# Fitting a minibinder to a bacterial C1q domain

The surface this binder covers is a patch of strands and neighboring loops on a C1q domain-containing protein from Fictibacillus, where aromatic and aliphatic side chains lie among charged ones. The binder was a helical miniprotein of 63 residues. Every structure and binding outcome here was computed, and none was measured.

Target sequence: MDLCRIPGPIVDFLPVPIGFSYFLAESTTRQVIAPNVVTPVDYTNVIYNRMNEYNAFGSQFTATRAGVYKFCAQTKVRGTTAATRGNVTLGLMVNNSVVTSLSVAGLQGTACVDANGCATSLNLSAGDVVRVVVFSTTNQSIIIESGYFEGARTS

Starting binder: MSFEELLRAYERILAAFERDDAEYRALSERQRRLVREYAEIMARMGIPPEEGRAALEAVIRRV

Predicted starting complex, target first:
């Protein structure tokens, strides 16, 4: 092997970040959430997707390697009417199981509130699929107005 | 460690690369920008500087 240079065309050879999984996606459309149903949250505007582990269409991350991961998510939520009230829980689902709560926020009426948080030590196997889910105990449907979802492999 | 402390730690790591690492100095401006982006992300995500430095070295060495 030629230890003096990497073979290739004239263009810069971009390094592949071994061990650096990172994505950031944002919500691009309003999402109506029914009460008392665990619902995946849509984050379809991809800002960063370094190892192509995030699928915008399914709004889901698939780990390519086993490791410890950190995920953060945020939703800005409001009631559909002035009478809407209750709690909104934001969580992480790994494959088909909710594994942790990220945030619980109280919601009253149509004023926006934030539900946001991080899970900092999530052990994943290769192929594990991670989604943000929301669960509302409100008396009426709620609206997600915006938010983000990001994650990184930390070890 | 606070976010500000992590940012300063990663800034010191990048300064050390600029001073001491011939492979880092040989990178194009586009490649250096990528390394700086990774450092900023690692600081924001709370990756400990000793682990972050090793990951950045791997990027620089292309391994």
């Amino acid at each position: 092997m030629d230890l003096c240079r990497i073979p290739g065309p004239i263009v810069d050879f971009l390094p592949v970040p071994i061990g650096f999984s990172y994505f950031l996606a944002e919500s691009t459309t309003r999402q109506v959430i029914a009460p008392n149903v665990v619902t995946p949250v849509d984050y379809t505007n991809v800002i960063y997707n370094r190892m192509n582990e995030y699928n915008a269409f399914g709004s889901q991350f698939t780990a390519t390697r086993a490791g410890v991961y950190k995920f953060c998510a945020q939703t800005k939520v409001r009631g559909t009417t002035a009478a809407t009230r209750g709690n909104v829980t934001l969580g992480l689902m790994v494959n088909n199981s909710v594994v942790t709560s990220l945030s619980v926020a109280g919601l009253q009426g149509t004023a926006c509130v934030d539900a946001n948080g991080c899970a900092t030590s999530l052990n994943l196997s290769a192929g594990d699929v991670v989604r943000v889910v929301v669960f509302s105990t409100t008396n009426q449907s709620i609206i997600i107005e915006s938010g983000y979802f990001e994650g990184a492999r930390t070890s | 460690m606070s976010f500000e402390e992590l940012l300063r730690a990663y800034e010191r790591i990048l300064a050390a690369f600029e001073r001491d690492d011939a492979e880092y100095r040989a990178l194009s401006e586009r490649q250096r920008r990528l390394v700086r982006e990774y450092a900023e992300i690692m600081a924001r995500m709370g990756i400990p500087p000793e682990e972050g430095r090793a990951a950045l070295e791997a990027v620089i060495r292309r391994v």

The starting model relied mostly on the binder's third helix. Its Tyr38, Ile41 and Met42 gathered around the target's Phe20, while its Met45 lay among Tyr22, Lys70 and residues 150 to 152. A script chose the changes, each time applying them to the best design so far, called the baseline. All changes were in the binder.

Variant 1. Arg62Met gave a predicted loss. Arg62, in the binder's tail, had no lasting contact with the target, yet with methionine there the complex could not be modelled reliably. The contacts did not explain this, and the baseline stayed.

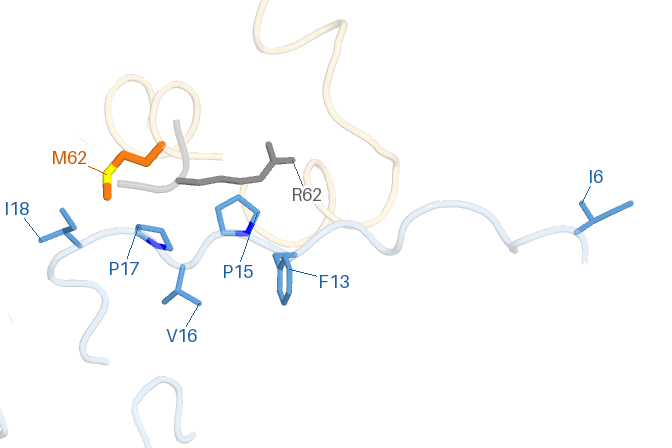
Arg62Met near the target's Phe13 and Pro15 to Ile18, with the old side chain gray, the new one orange and target residues blue. Only one of the repeated predictions is pictured each time, with dashes for its possible hydrogen bonds; the description keeps to bonds found in a majority of the models.

Variant 2. Gln31Leu with Ile47Pro came out behind in the prediction. Gln31, on helix 3, had grazed the target's Asp12 and Phe13, and Ile47, in the following loop, had rested against its Thr154. No dependable binding mode emerged. Proline may have distorted the loop, but the two effects could not be separated.

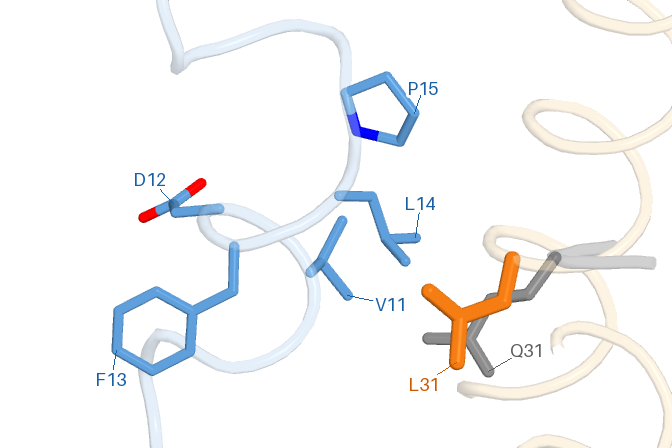
Gln31Leu beside target residues Val11 to Pro15.

Variant 3. Predicted affinity fell with Met45Phe and Val63Ile, and the binder's placement became uncertain. Met45 had fitted among the target's Tyr22, Lys70, Glu150, Gly151 and Ala152, with a backbone hydrogen bond to Lys70. The terminal Val63 had only brushed the target's Ile18. A rigid ring may fit poorly where flexible methionine lay, though Phe45 was not tested alone.

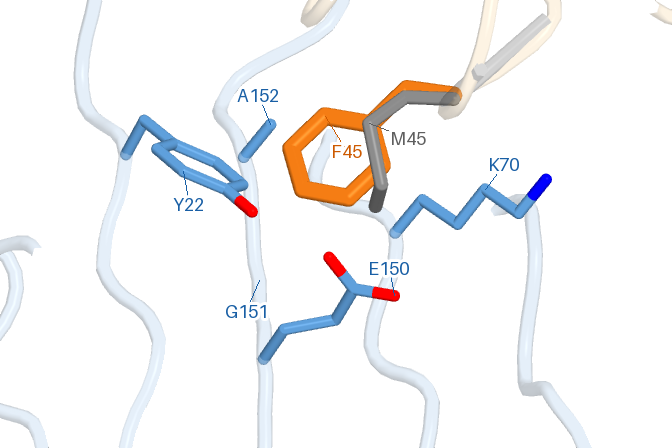
Met45Phe overlaid on the earlier pose, among the target's Tyr22, Lys70 and Glu150 to Ala152.

Variant 4. Tyr38Met and Arg44His together were predicted to diminish binding. On helix 3, Tyr38 had touched the target's Phe20 and hydrogen-bonded to its Arg50, while Arg44 had formed a salt bridge with its Glu150. Methionine lacks the hydroxyl, and histidine is short and mostly uncharged, so either could explain why no clear pose remained.

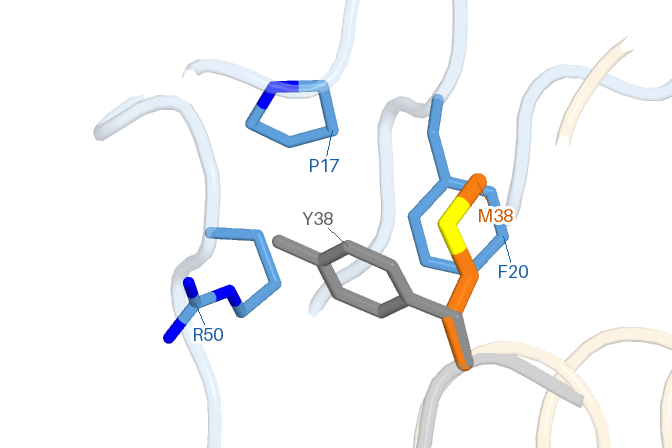
Tyr38Met overlaid on the earlier pose, with the target's Pro17, Phe20 and Arg50.

Variant 5. Arg30Tyr produced a large predicted gain. Arg30, early in helix 3, had skimmed the target's Asp12 and Leu14, whereas Tyr30 hydrogen-bonded to its Arg50. The binder shifted, bringing its Leu34 against Arg50 and its Glu37 against the target's Tyr48. Removing a positive charge may have eased the approach to that arginine. This became the baseline.

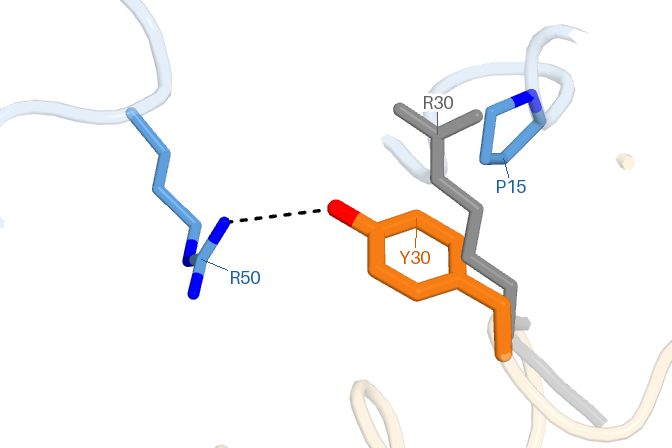
Arg30Tyr with the target's Pro15 and Arg50, the old binder overlaid on the new pose.

Variant 6. Met42Phe came out far behind in the prediction. Met42, on helix 3, had leaned on the target's Phe20, and the variant had no trustworthy docking. Both side chains are hydrophobic, which suggests that the ring's shape or bulk was the problem.

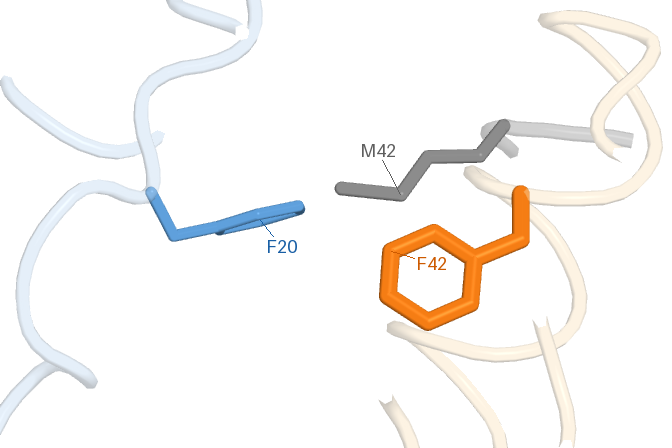
Met42Phe next to the target's Phe20.

Variant 7. With Tyr38Asn and Glu51Gln, predicted affinity dropped sharply and the pose was left unresolved. Tyr38 had by now covered the target's Ile18 and Phe20 and hydrogen-bonded to the Ile18 backbone. Glu51, on helix 4, had only grazed the target's Thr154. Losing the ring seemed the likelier cause, though this pair could not establish that.

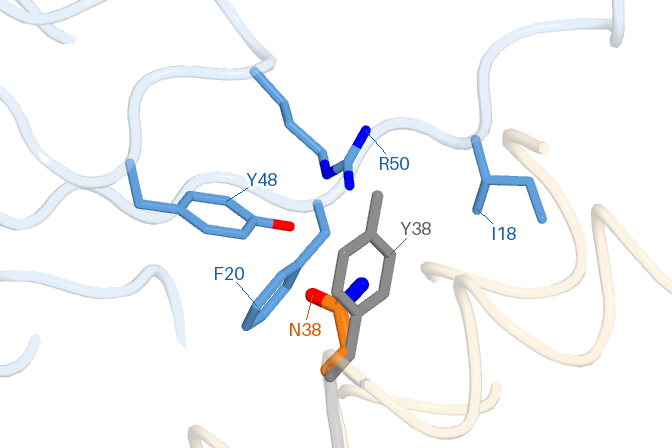
Tyr38Asn overlaid on the earlier pose, near the target's Ile18, Phe20, Tyr48 and Arg50.

Variant 8. Glu29Pro with Gln31Glu was predicted to boost binding. Position 29, at the start of helix 3 where proline is often tolerated, had no lasting target contact before or after. Glu31 stayed against the target's Ile18 but lacked the glutamine's hydrogen bond to the Val16 backbone.  Elsewhere, the binder's Tyr38 gained a hydrogen bond to the target's Arg153 backbone, while the binder-to-target contacts Tyr30–Arg50, Ile41–Tyr48 and Met42–Phe20 disappeared. These trades did not clearly explain the gain. Both changes were carried forward.

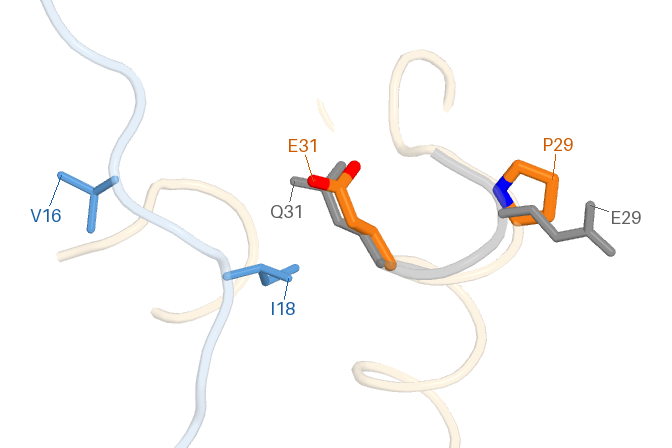
Gln31Glu and Glu29Pro, with the target's Val16 and Ile18.

Variant 9. Leu34Pro plus Glu37Asp brought a large predicted loss, with no credible complex. Both original residues had touched the target's Phe20, and Glu37 had also paired with its Arg50. Proline could have broken helix 3, and the shorter aspartate may have fallen short of the arginine.

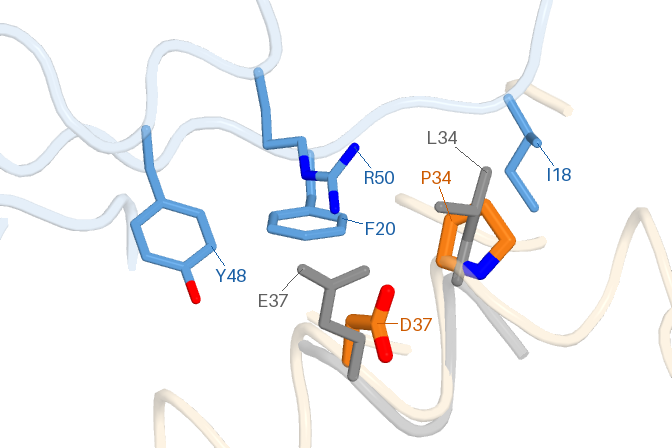
Leu34Pro and Glu37Asp overlaid on the earlier pose, with the target's Ile18, Phe20, Tyr48 and Arg50.

Variant 10. Arg44Pro was predicted to diminish binding greatly, leaving the binder without a settled position. Arg44 had only light contact with the target's Tyr22 in this baseline. Proline cannot donate a backbone hydrogen bond, so it probably disrupted the helix right beside the binder's Met45.

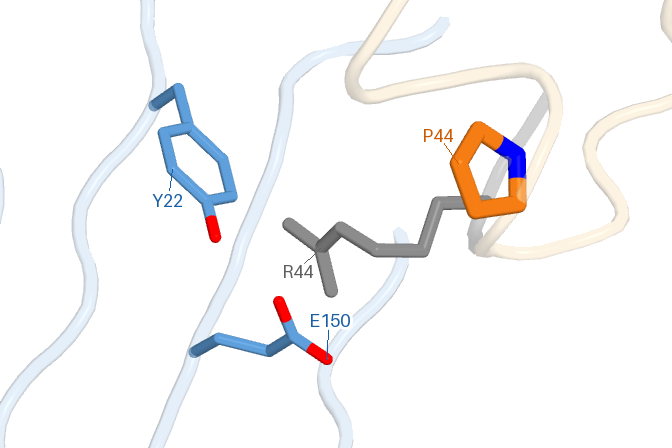
Arg44Pro overlaid on the earlier pose, near the target's Tyr22 and Glu150.

Variant 11. Val59Phe came out behind in the prediction. Val59, on helix 4, had sat against the target's Ile18 and Phe20. The phenylalanine kept those contacts and also reached Gly19, but it may have crowded a spot that valine already filled well.

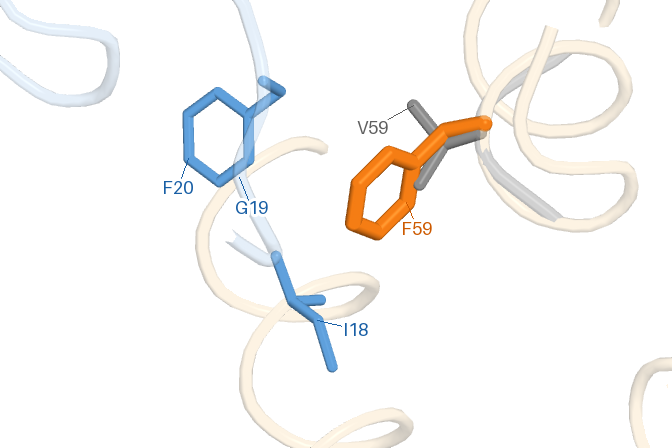
Val59Phe with the target's Ile18, Gly19 and Phe20, the old binder overlaid on the new pose.

Variant 12. Predicted affinity fell steeply with Glu31Met and Leu34Trp. Glu31 had lain against the target's Ile18, and Leu34 against its Phe20. The variant could not be placed reliably. Tryptophan may have been too bulky, although the lost charge at position 31 could also have mattered.

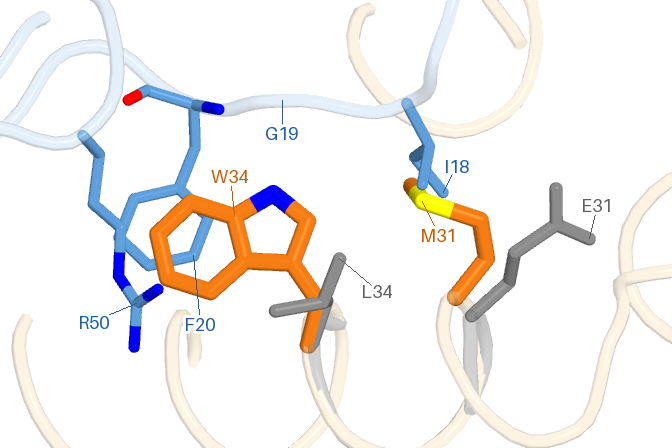
Leu34Trp and Glu31Met overlaid on the earlier pose, with the target's Ile18 to Phe20 and Arg50.

Variant 13. Ala54Trp led to a predicted loss. Ala54, on helix 4, had no persistent target contact, while the tryptophan reached the target's last residues, Thr154 and Ser155. These small polar side chains probably offered little to a large ring.

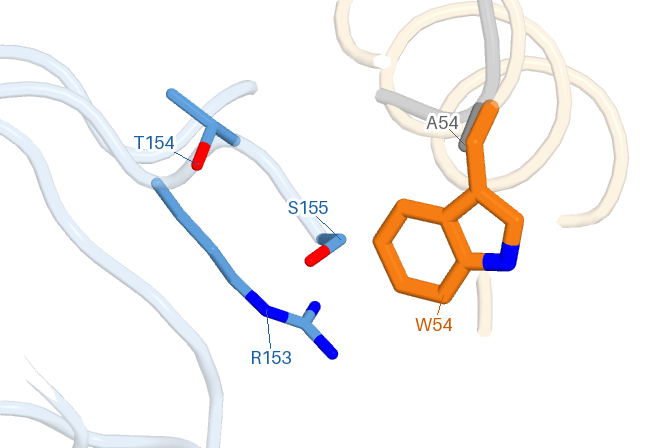
Ala54Trp beside the target's Arg153, Thr154 and Ser155.

Variant 14. Tyr38Asn, this time alone, came out far behind in the prediction. The tyrosine had contacted the target's Phe20 and hydrogen-bonded to its Arg153 backbone, and with asparagine no convincing pose was found. The short amide presumably supplied neither the reach nor the nonpolar surface, so it may also have been enough to account for variant 7.

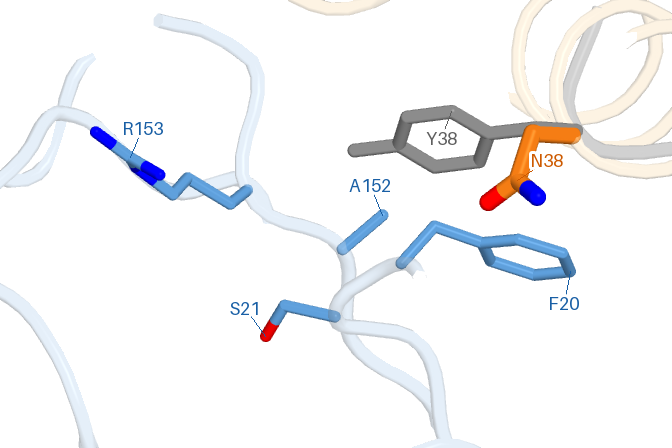
Tyr38Asn overlaid on the earlier pose, with the target's Phe20, Ser21, Ala152 and Arg153.

Variant 15. A large predicted loss followed Met45Asp, and the docking became ambiguous. Met45 had still occupied its niche by the target's Tyr22, Lys70 and Glu150 to Ala152. Aspartate would give up that nonpolar packing and put a negative charge near Glu150, costs that the nearby lysine apparently could not offset.

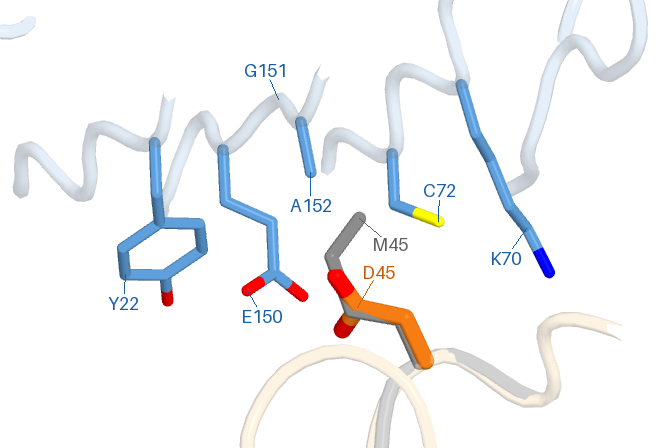
Met45Asp overlaid on the earlier pose, among the target's Tyr22, Lys70, Cys72 and Glu150 to Ala152.

Variant 16. Leu34His left predicted binding about level. Leucine had touched the target's Phe20, whereas histidine met its Pro17 and hydrogen-bonded to its Arg50. The binder's Tyr38 moved its hydrogen bond from the target's Arg153 backbone to that of Ile18, and the binder's Met42 regained Phe20. The exchanges seemed to cancel, and the baseline kept Leu34.

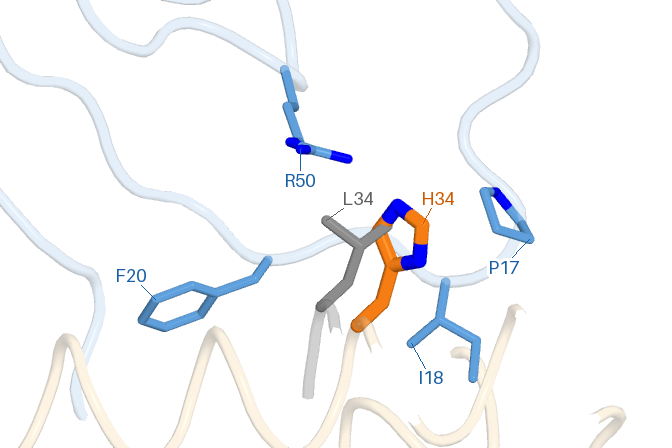
Leu34His with the target's Pro17, Ile18, Phe20 and Arg50.

Variant 17. Predicted affinity rose greatly with Glu51Asp and Ala58Tyr, both on helix 4. Position 51 just grazed the target's Thr154 before and after. Ala58 had made no lasting contact, but Tyr58 lay against the target's Phe20 and Arg153 and hydrogen-bonded to the backbones of Ser21 and Arg153. The binder's Ala55 gained a backbone-to-backbone hydrogen bond with Thr154, its Ile41 returned to Tyr48 and its Met42 to Phe20, while its Tyr38 let go of Arg153. The contacts pointed to the new tyrosine, though it was never tested alone. Both changes entered the baseline.

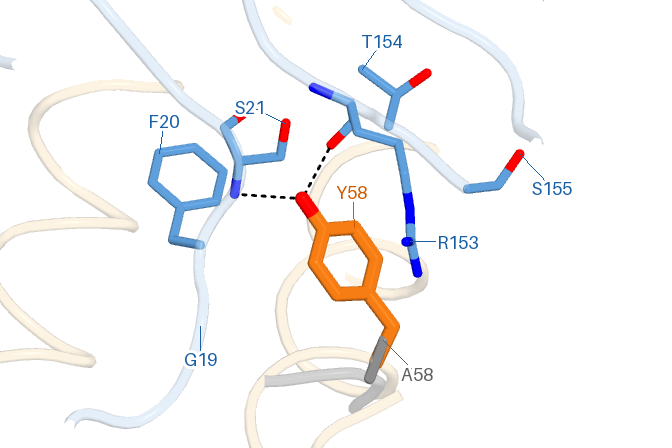
Ala58Tyr with the target's Gly19 to Ser21 and Arg153 to Ser155.

Variant 18. Ala54Arg was predicted to diminish binding. Like the alanine, the arginine only brushed the target's Thr154 and Ser155. The binder's Arg62 picked up the target's Val16, but its Ile41 lost Tyr48. As with tryptophan, extra bulk here seemed unhelpful, and Ala54 stayed.

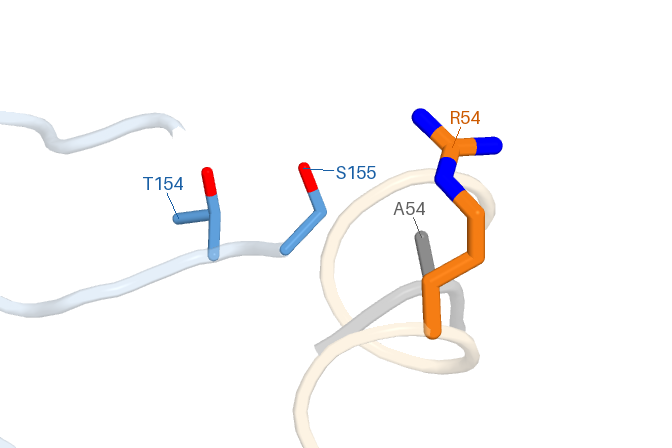
Ala54Arg beside the target's Thr154 and Ser155.

The best design was variant 17, which carried Glu29Pro, Arg30Tyr, Gln31Glu, Glu51Asp and Ala58Tyr. It came out far ahead of the start in the prediction, with a confidently modelled interface.

Final binder: MSFEELLRAYERILAAFERDDAEYRALSPYERRLVREYAEIMARMGIPPEDGRAALEYVIRRV

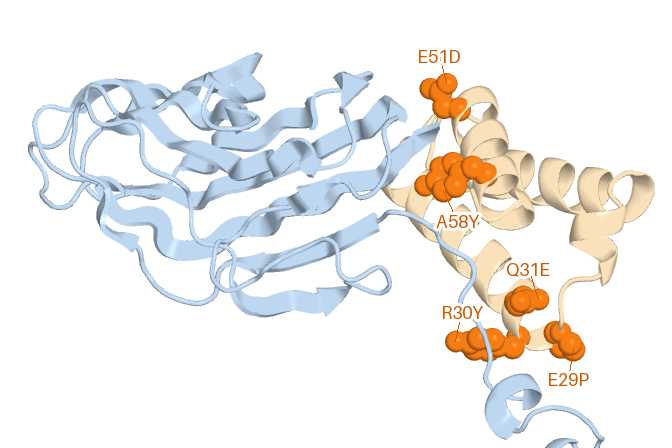
The final complex, with the target pale blue, the binder pale orange and the side chains that differ from the start as orange spheres.

For this target, the predictions favor a close-fitting hydrophobic collar around its Phe20, formed by the binder's Tyr38, Ile41, Met42, Tyr58 and Val59. Tyrosines seem suited to positions 38 and 58, where they combined ring packing with hydrogen bonds to the target's backbone. Flexible, nonpolar Met45 is favored by the target's Tyr22 and Lys70. At the edges, the final model paired the binder's Glu37 with the target's Arg50 and placed its Glu31 and Leu34 against Ile18. Tyrosine is favored over arginine at binder position 30, although its hydrogen bond did not persist.

The predictions argue against phenylalanine at binder positions 42 and 59, large side chains at 54, short polar ones at 38 and 45, methionine in place of Arg62, and proline within the contact-bearing stretch of helix 3.